Interviewer: The target is the AMMECR1 domain-containing protein from Trichomonascaceae. The structures and the binding outcomes discussed here are all computed predictions, and none of them has been measured in an experiment.

Target sequence: MAVVGISGYAVYAFDVLVAHLEGRAPVTLAQCLAAVPGSPPLTGKSPLFVTWNTIAKDGDASLRGCIGTFQEEELESGVASYSLTAALEDPRFRPIQKRELPHLECGVTILKNFESAANPMDWEIGVHGIKGVFTHRGRRTSATFLPDVAVEQGWDKETTLVYLADKANAHPDSTISLTRYQGEKSAIRYEEYLDILKQIDARE

Starting nanobody sequence, the first working design: QVQLQESGGGLVQAGGSLRLSCAASGSISSNSWWTWYRQAPGKQREWVATMSGDGDIQYASSVEGRFTLSRDNAKNTVYLQMNSLKPEDTAVYYCNLIQENVAYWGQGTQVTVSS

Residues are counted straight along each chain. The first candidate makes two edits in the binder's CDR3 loop, Asn101 to Gly and Ala103 to Trp. What happens?

Designer: The candidate is far inferior by the score, so the working design stays as it is. In that design, Asn101 and Ala103 each share a backbone-to-backbone hydrogen bond with the target's Gly68, and Asn101 also hydrogen-bonds to the target's Arg92. With the edits, the model finds no binding pose it trusts, so there are no new contacts to read. Glycine has no side chain to offer Arg92, and tryptophan is far bulkier than alanine; either could plausibly hurt, and the pair can't be separated.

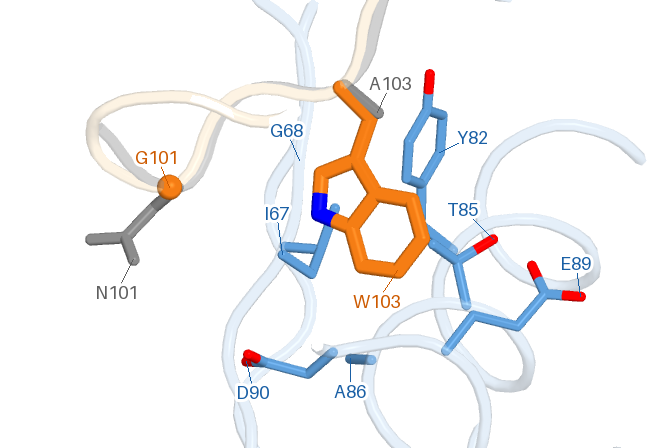
Binder edits Asn101 to Gly and Ala103 to Trp near target residues Gly68 and Glu89, with old side chains gray, new ones orange and the target's residues blue; the variant is laid onto the earlier pose. Dashes in these pictures mark polar contacts in a single prediction; the text goes by what most predictions agree on, which may be fewer bonds.

Interviewer: The next candidate changes one CDR3 residue, Glu100 to Leu. How does it fare?

Designer: It is strongly disfavored by the calculation and is not carried forward. Glu100 rests against the target's Lys167 and forms a salt bridge with it. The leucine version gives no dependable pose. The likely reason is charge: leucine can offer Lys167 a greasy surface, but nothing negative to pair with its positive charge.

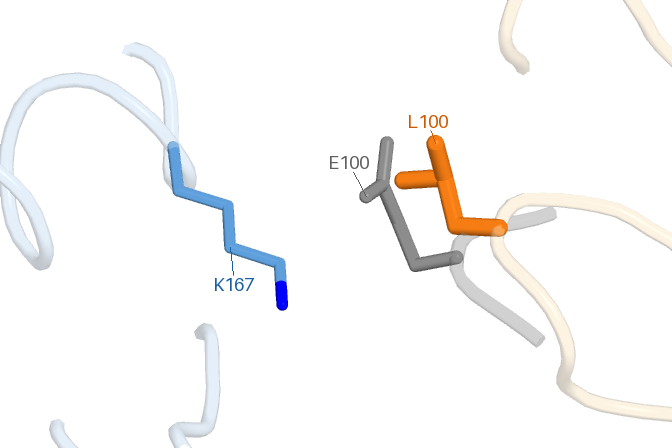
Binder edit Glu100 to Leu beside the target's Lys167.

Interviewer: Now a pair outside CDR3: Ser29 to Thr in CDR1 and Gly53 to Pro in CDR2. What does the model say?

Designer: The predicted effect is positive, and both edits enter the working design. Ser29 has no steady contact with the target, while Thr29 lightly touches the target's Ser142, Lys167 and Asn169. Position 53 has no steady contact before or after. Elsewhere, the binder's Asn101 now also packs against the target's Phe49. Threonine's extra methyl group may help a little at position 29, but the two edits arrive together, so neither earns the credit alone.

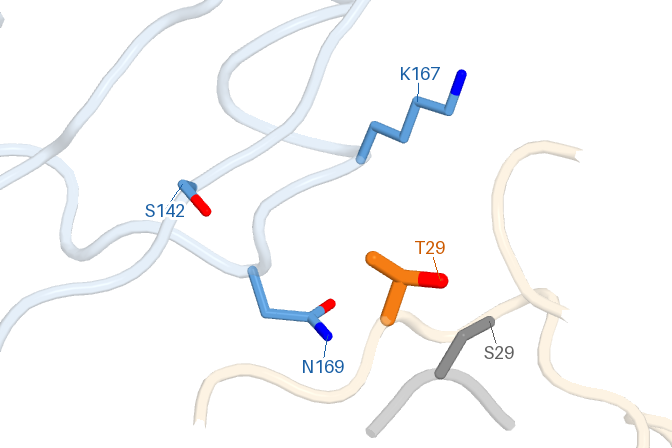
Binder edit Ser29 to Thr near target residues Ser142, Lys167 and Asn169.

Interviewer: Back to position 100, this time with Glu100 to Gly. What is the result?

Designer: The modelled interaction gets much weaker, and the working design keeps its glutamate. In the current model, Glu100 does more than pair with Lys167: its side chain also hydrogen-bonds to the target's Thr144, at both the backbone and the side chain. The glycine version yields no reliable pose. Glycine has no side chain with which to make any of those contacts, which probably accounts for much of the loss.

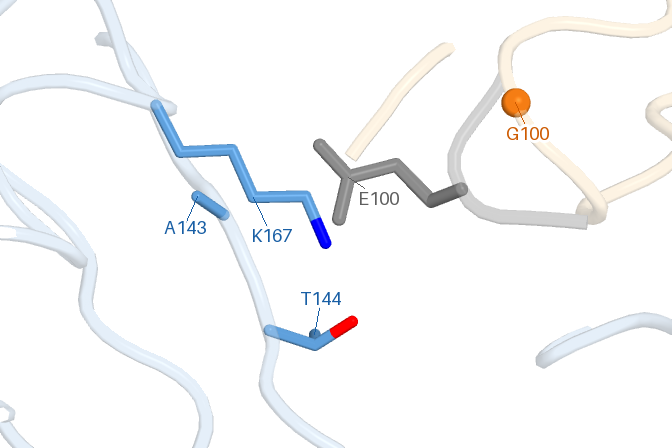
Binder edit Glu100 to Gly near target residues Ala143, Thr144 and Lys167.

Interviewer: The next edit is Thr35 to Gly, at the end of CDR1.

Designer: It is neither favored nor disfavored by the calculation; the score is about level, and the edit is not carried forward. Thr35 only grazes the target's Pro91, and Gly35 does the same, so the side chain seems to matter little here. Other contacts shift. The binder's Tyr37 gains a hydrogen bond to the backbone of the target's Glu89, and Gln44 gains contact with the target's His20, while Ala103 loses its backbone bond to Gly68.

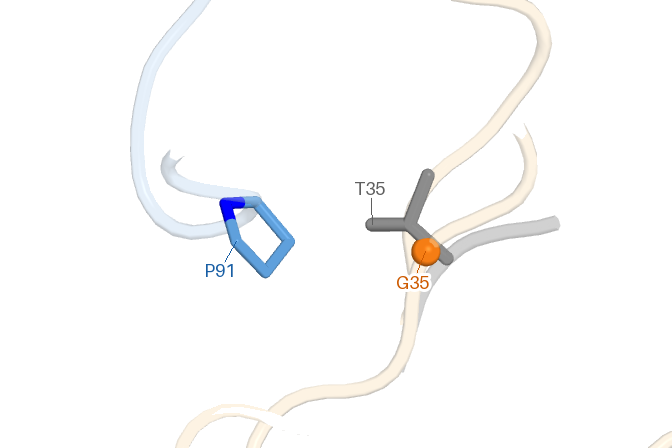
Binder edit Thr35 to Gly beside the target's Pro91.

Interviewer: Another pair: Trp33 to Asn in CDR1 and Glu100 to Tyr in CDR3. Where does that land?

Designer: It is far inferior by the score, and the working design is unchanged. Trp33 lies against the target's Pro91 and Arg92, while Glu100 holds Lys167 and Thr144. With both replaced, no trustworthy pose emerges. Asparagine lacks tryptophan's broad aromatic surface, and tyrosine lacks glutamate's negative charge. Both losses look harmful, though the candidate can't show how much each one costs.

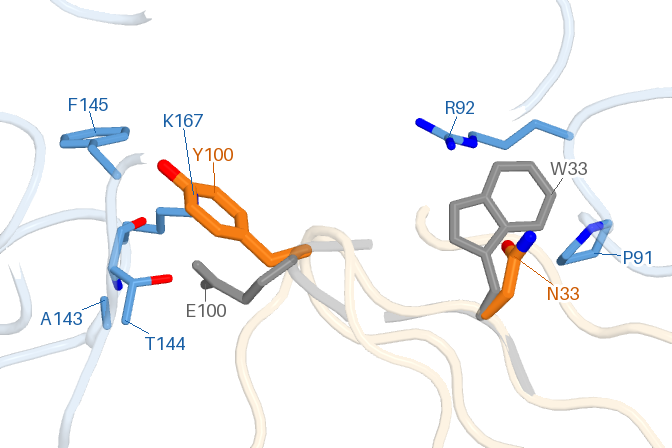
Binder edits Trp33 to Asn and Glu100 to Tyr near target residues Pro91, Arg92, Thr144 and Lys167, with the variant laid onto the earlier pose.

Interviewer: And Glu100 to Arg, on its own?

Designer: The predicted effect is strongly negative, so glutamate stays. The salt bridge to Lys167 and the hydrogen bonds to Thr144 give way to a model with no settled pose. Here the charge is reversed: arginine and Lys167 are both positive, so they would be expected to repel each other where glutamate attracts.

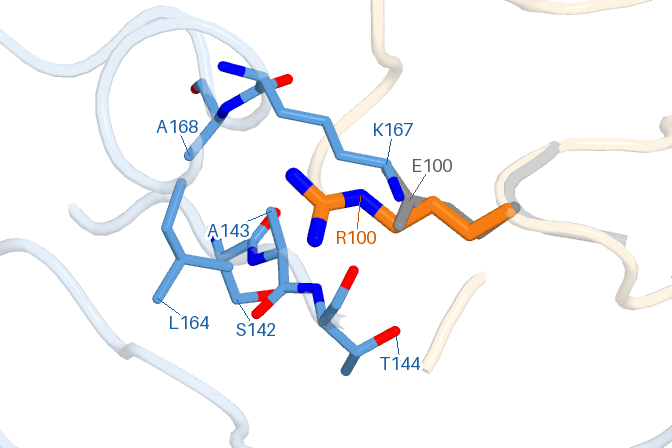
Binder edit Glu100 to Arg near target residues Thr144 and Lys167, with the variant laid onto the earlier pose.

Interviewer: The next candidate edits CDR3 twice, Ile98 to Pro and Asn101 to Ser.

Designer: It is heavily disfavored by the calculation, and neither edit is kept. Ile98 packs against the target's Ile67 and Pro91. Asn101 packs against Phe49 and Cys66, shares the backbone bond with Gly68 and hydrogen-bonds to Arg92. The edited loop has no pose the model trusts. Proline's rigid ring may not suit the loop at position 98, but this pair alone can't say which edit does the damage.

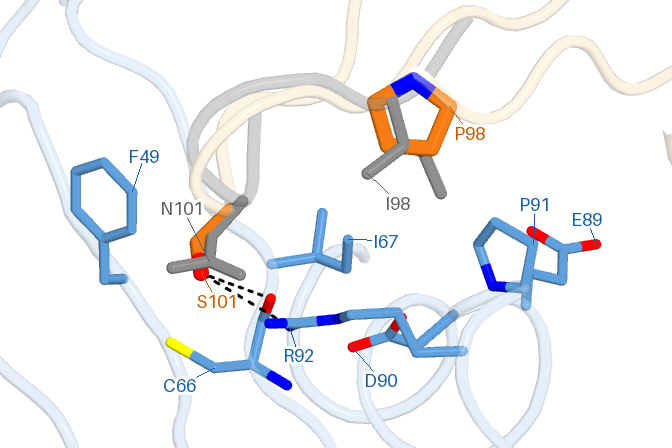
Binder edits Ile98 to Pro and Asn101 to Ser near target residues Phe49, Ile67, Pro91 and Arg92.

Interviewer: Then comes Thr50 to Glu in CDR2, together with Ile98 to Arg in CDR3. How is it scored?

Designer: The modelled interaction becomes much weaker, and the working design stands. Thr50 makes only slight contact with Pro91, whereas Ile98 packs on both Ile67 and Pro91. Again the model offers no confident placement. Both edits bring charge close to nonpolar target residues, a plausible penalty, but their effects remain entangled.

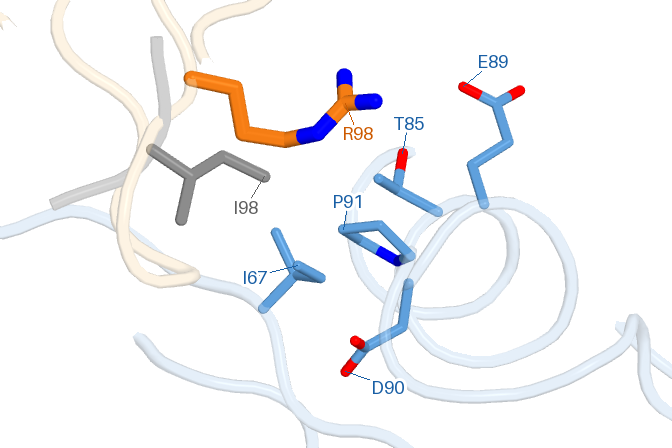
Binder edit Ile98 to Arg near target residues Ile67, Glu89 and Pro91.

Interviewer: Position 98 once more, with Ile98 to Thr as the only edit.

Designer: This candidate is superior by the score, and Thr98 joins the working design. The contacts don't explain why. Thr98 still packs on Pro91 but no longer on Ile67, and the binder's Ala103 loses its backbone bond to Gly68. On paper that is fewer contacts, not more. What the result does show is that a smaller, partly polar side chain is acceptable here, and even preferred in the prediction.

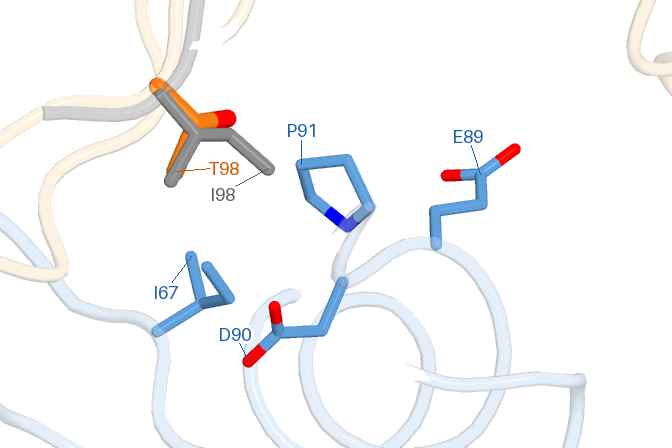
Binder edit Ile98 to Thr near target residues Ile67 and Pro91.

Interviewer: Next, Thr50 to Tyr in CDR2 and Val102 to Ile in CDR3.

Designer: The predicted effect is negative, though not drastic, and both edits are dropped. Tyr50 has no steady contact, so the light touch on Pro91 disappears. Val102 packs on the target's Phe49, Thr69 and Phe70; Ile102 keeps the two phenylalanines but loses Thr69. Both new side chains are larger than the old ones, and the extra bulk may fit poorly, but the cost can't be divided between them.

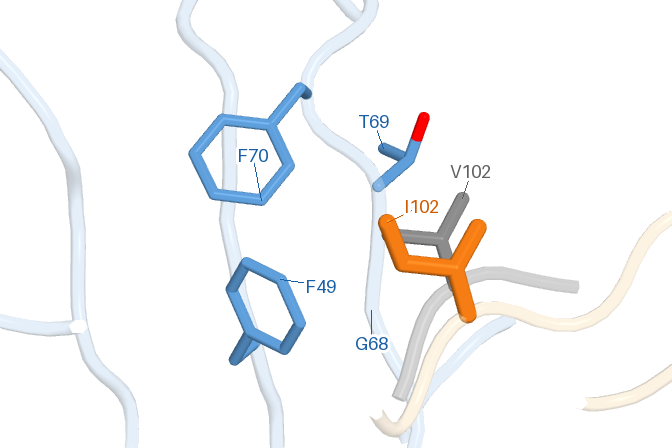
Binder edit Val102 to Ile near target residues Phe49, Thr69 and Phe70.

Interviewer: What about Gln58 to Glu, in CDR2?

Designer: The score barely moves, and the working design keeps glutamine. Gln58 has no steady contact, while Glu58 forms a salt bridge with the target's Arg94. Opposite charges attract, so the new contact makes sense, yet it brings no predicted gain. The contacts alone don't say what offsets it.

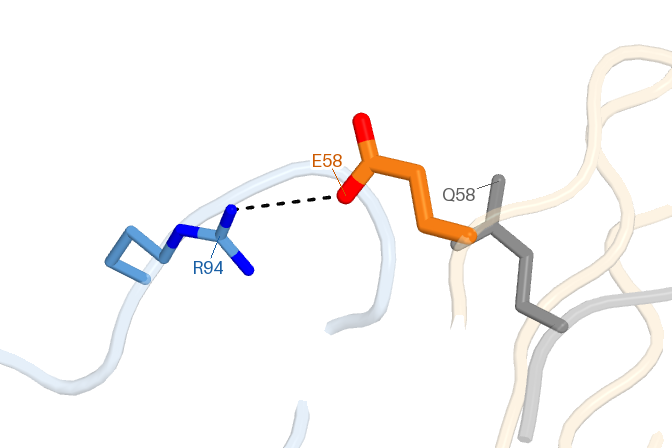
Binder edit Gln58 to Glu beside the target's Arg94.

Interviewer: Another pair, Ser30 to Gly in CDR1 and Val102 to Tyr in CDR3. What is the verdict?

Designer: It is far inferior by the score, and the working design does not change. Ser30 shares a backbone-to-backbone hydrogen bond with Lys167, and Gly30 has no steady contact at all. Tyr102 still packs on the same three residues as Val102: Phe49, Thr69 and Phe70. The lost backbone bond is the visible change, and glycine's flexibility may contribute to it, but tyrosine's added size can't be ruled out as a cause.

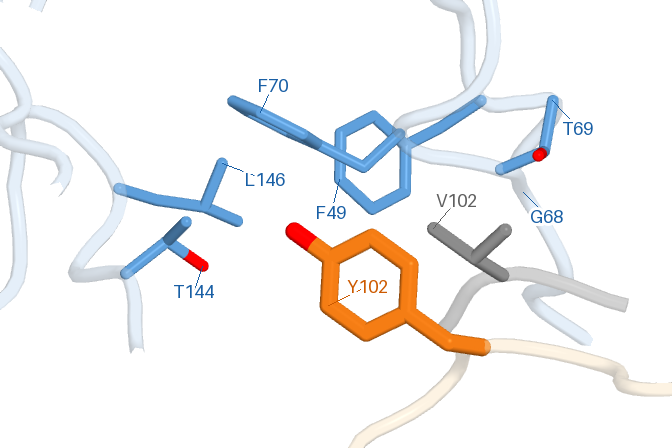
Binder edit Val102 to Tyr near target residues Phe49, Thr69 and Phe70.

Interviewer: Now Thr29 to Gln in CDR1 with Glu100 to Gln in CDR3.

Designer: The calculation sees practically no difference, and neither edit is carried forward. Gln29 touches the target as lightly as Thr29 did, trading Asn169 for Ala168. Gln100 still packs on Ala143 and Lys167, but loses the salt bridge and the hydrogen bond to Thr144's backbone. Glutamine is close to glutamate in size and is also polar, which may soften the loss. Since position 29 changes too, it could be masking a cost.

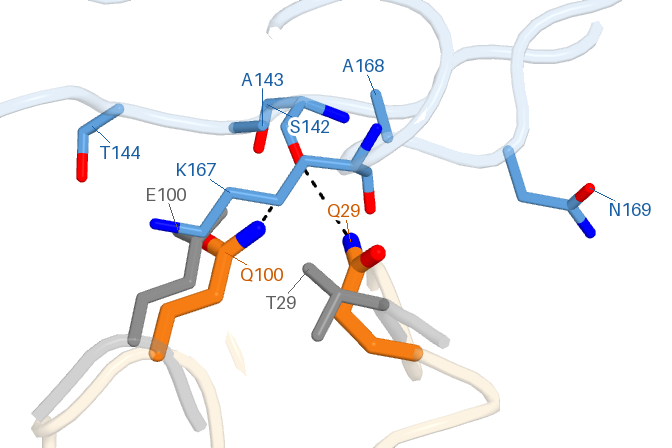
Binder edits Thr29 to Gln and Glu100 to Gln near target residues Ser142, Ala143, Thr144 and Lys167.

Interviewer: And Asn31 to Asp in CDR1, paired with Asn101 to Ser in CDR3?

Designer: The pair is favored by the calculation, and both edits go into the working design. Asn31 has no steady contact, whereas Asp31 forms a salt bridge with Lys167, a natural match of opposite charges. Ser101 gives up the hydrogen bond to Arg92 but keeps its packing on Phe49 and Cys66 and its backbone bond to Gly68. Nearby, Thr29 now packs on Ala143 and Glu100 on Thr144. The new salt bridge is the likelier help, though the pair is not split.

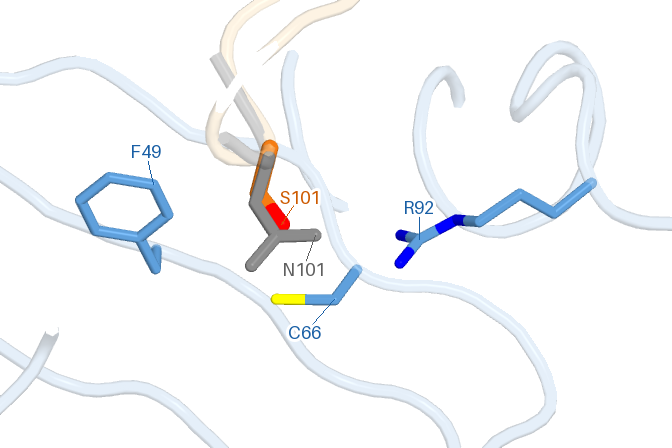
Binder edit Asn101 to Ser near target residues Phe49, Cys66 and Arg92.

Interviewer: Where does the working design end up?

Designer: This last version is the best overall, and far superior to the start by the score. It carries Thr29, Asp31, Pro53, Thr98 and Ser101.

Final sequence: QVQLQESGGGLVQAGGSLRLSCAASGSITSDSWWTWYRQAPGKQREWVATMSPDGDIQYASSVEGRFTLSRDNAKNTVYLQMNSLKPEDTAVYYCNLTQESVAYWGQGTQVTVSS

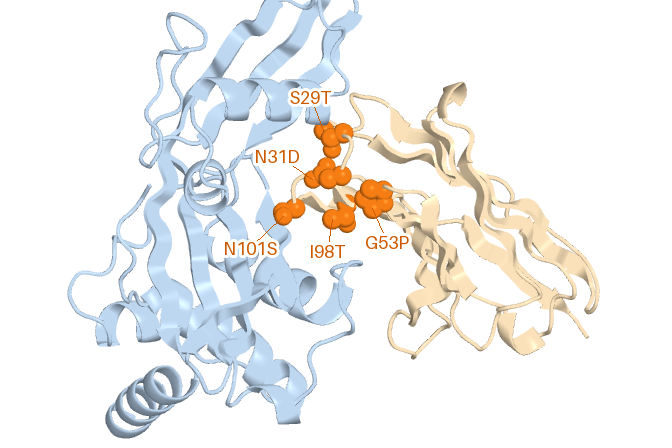
The whole final complex, with the target pale blue, the binder pale orange and the side chains that differ from the start shown as orange spheres.

Interviewer: So what does this target want from a binder?

Designer: The predictions favor negative charge facing the target's Lys167. Glutamate at binder position 100 is the clearest case: leucine, glycine and arginine each fail badly there on their own. Glutamine holds level, but only alongside another edit. Aspartate at 31 appears to add to that charge.

Position 102 favors a modest nonpolar side chain, valine, against Phe49, Thr69 and Phe70; the larger isoleucine and tyrosine both come in losing pairs. Position 98 favors threonine beside Pro91, while proline and arginine appear only in failed pairs. At 101, serine can work, so the hydrogen bond to Arg92 seems dispensable; the backbone bond to Gly68 persists in the final model.

Trp33 offers aromatic surface to Pro91 and Arg92, and its one replacement fails in company with a change at 100. Arg45 pairs with Glu89 but is never varied, so its importance is untested. Positions 35 and 58 look tolerant. The things to avoid are losing or reversing the charge at 100, and assuming that an extra contact always means stronger predicted binding.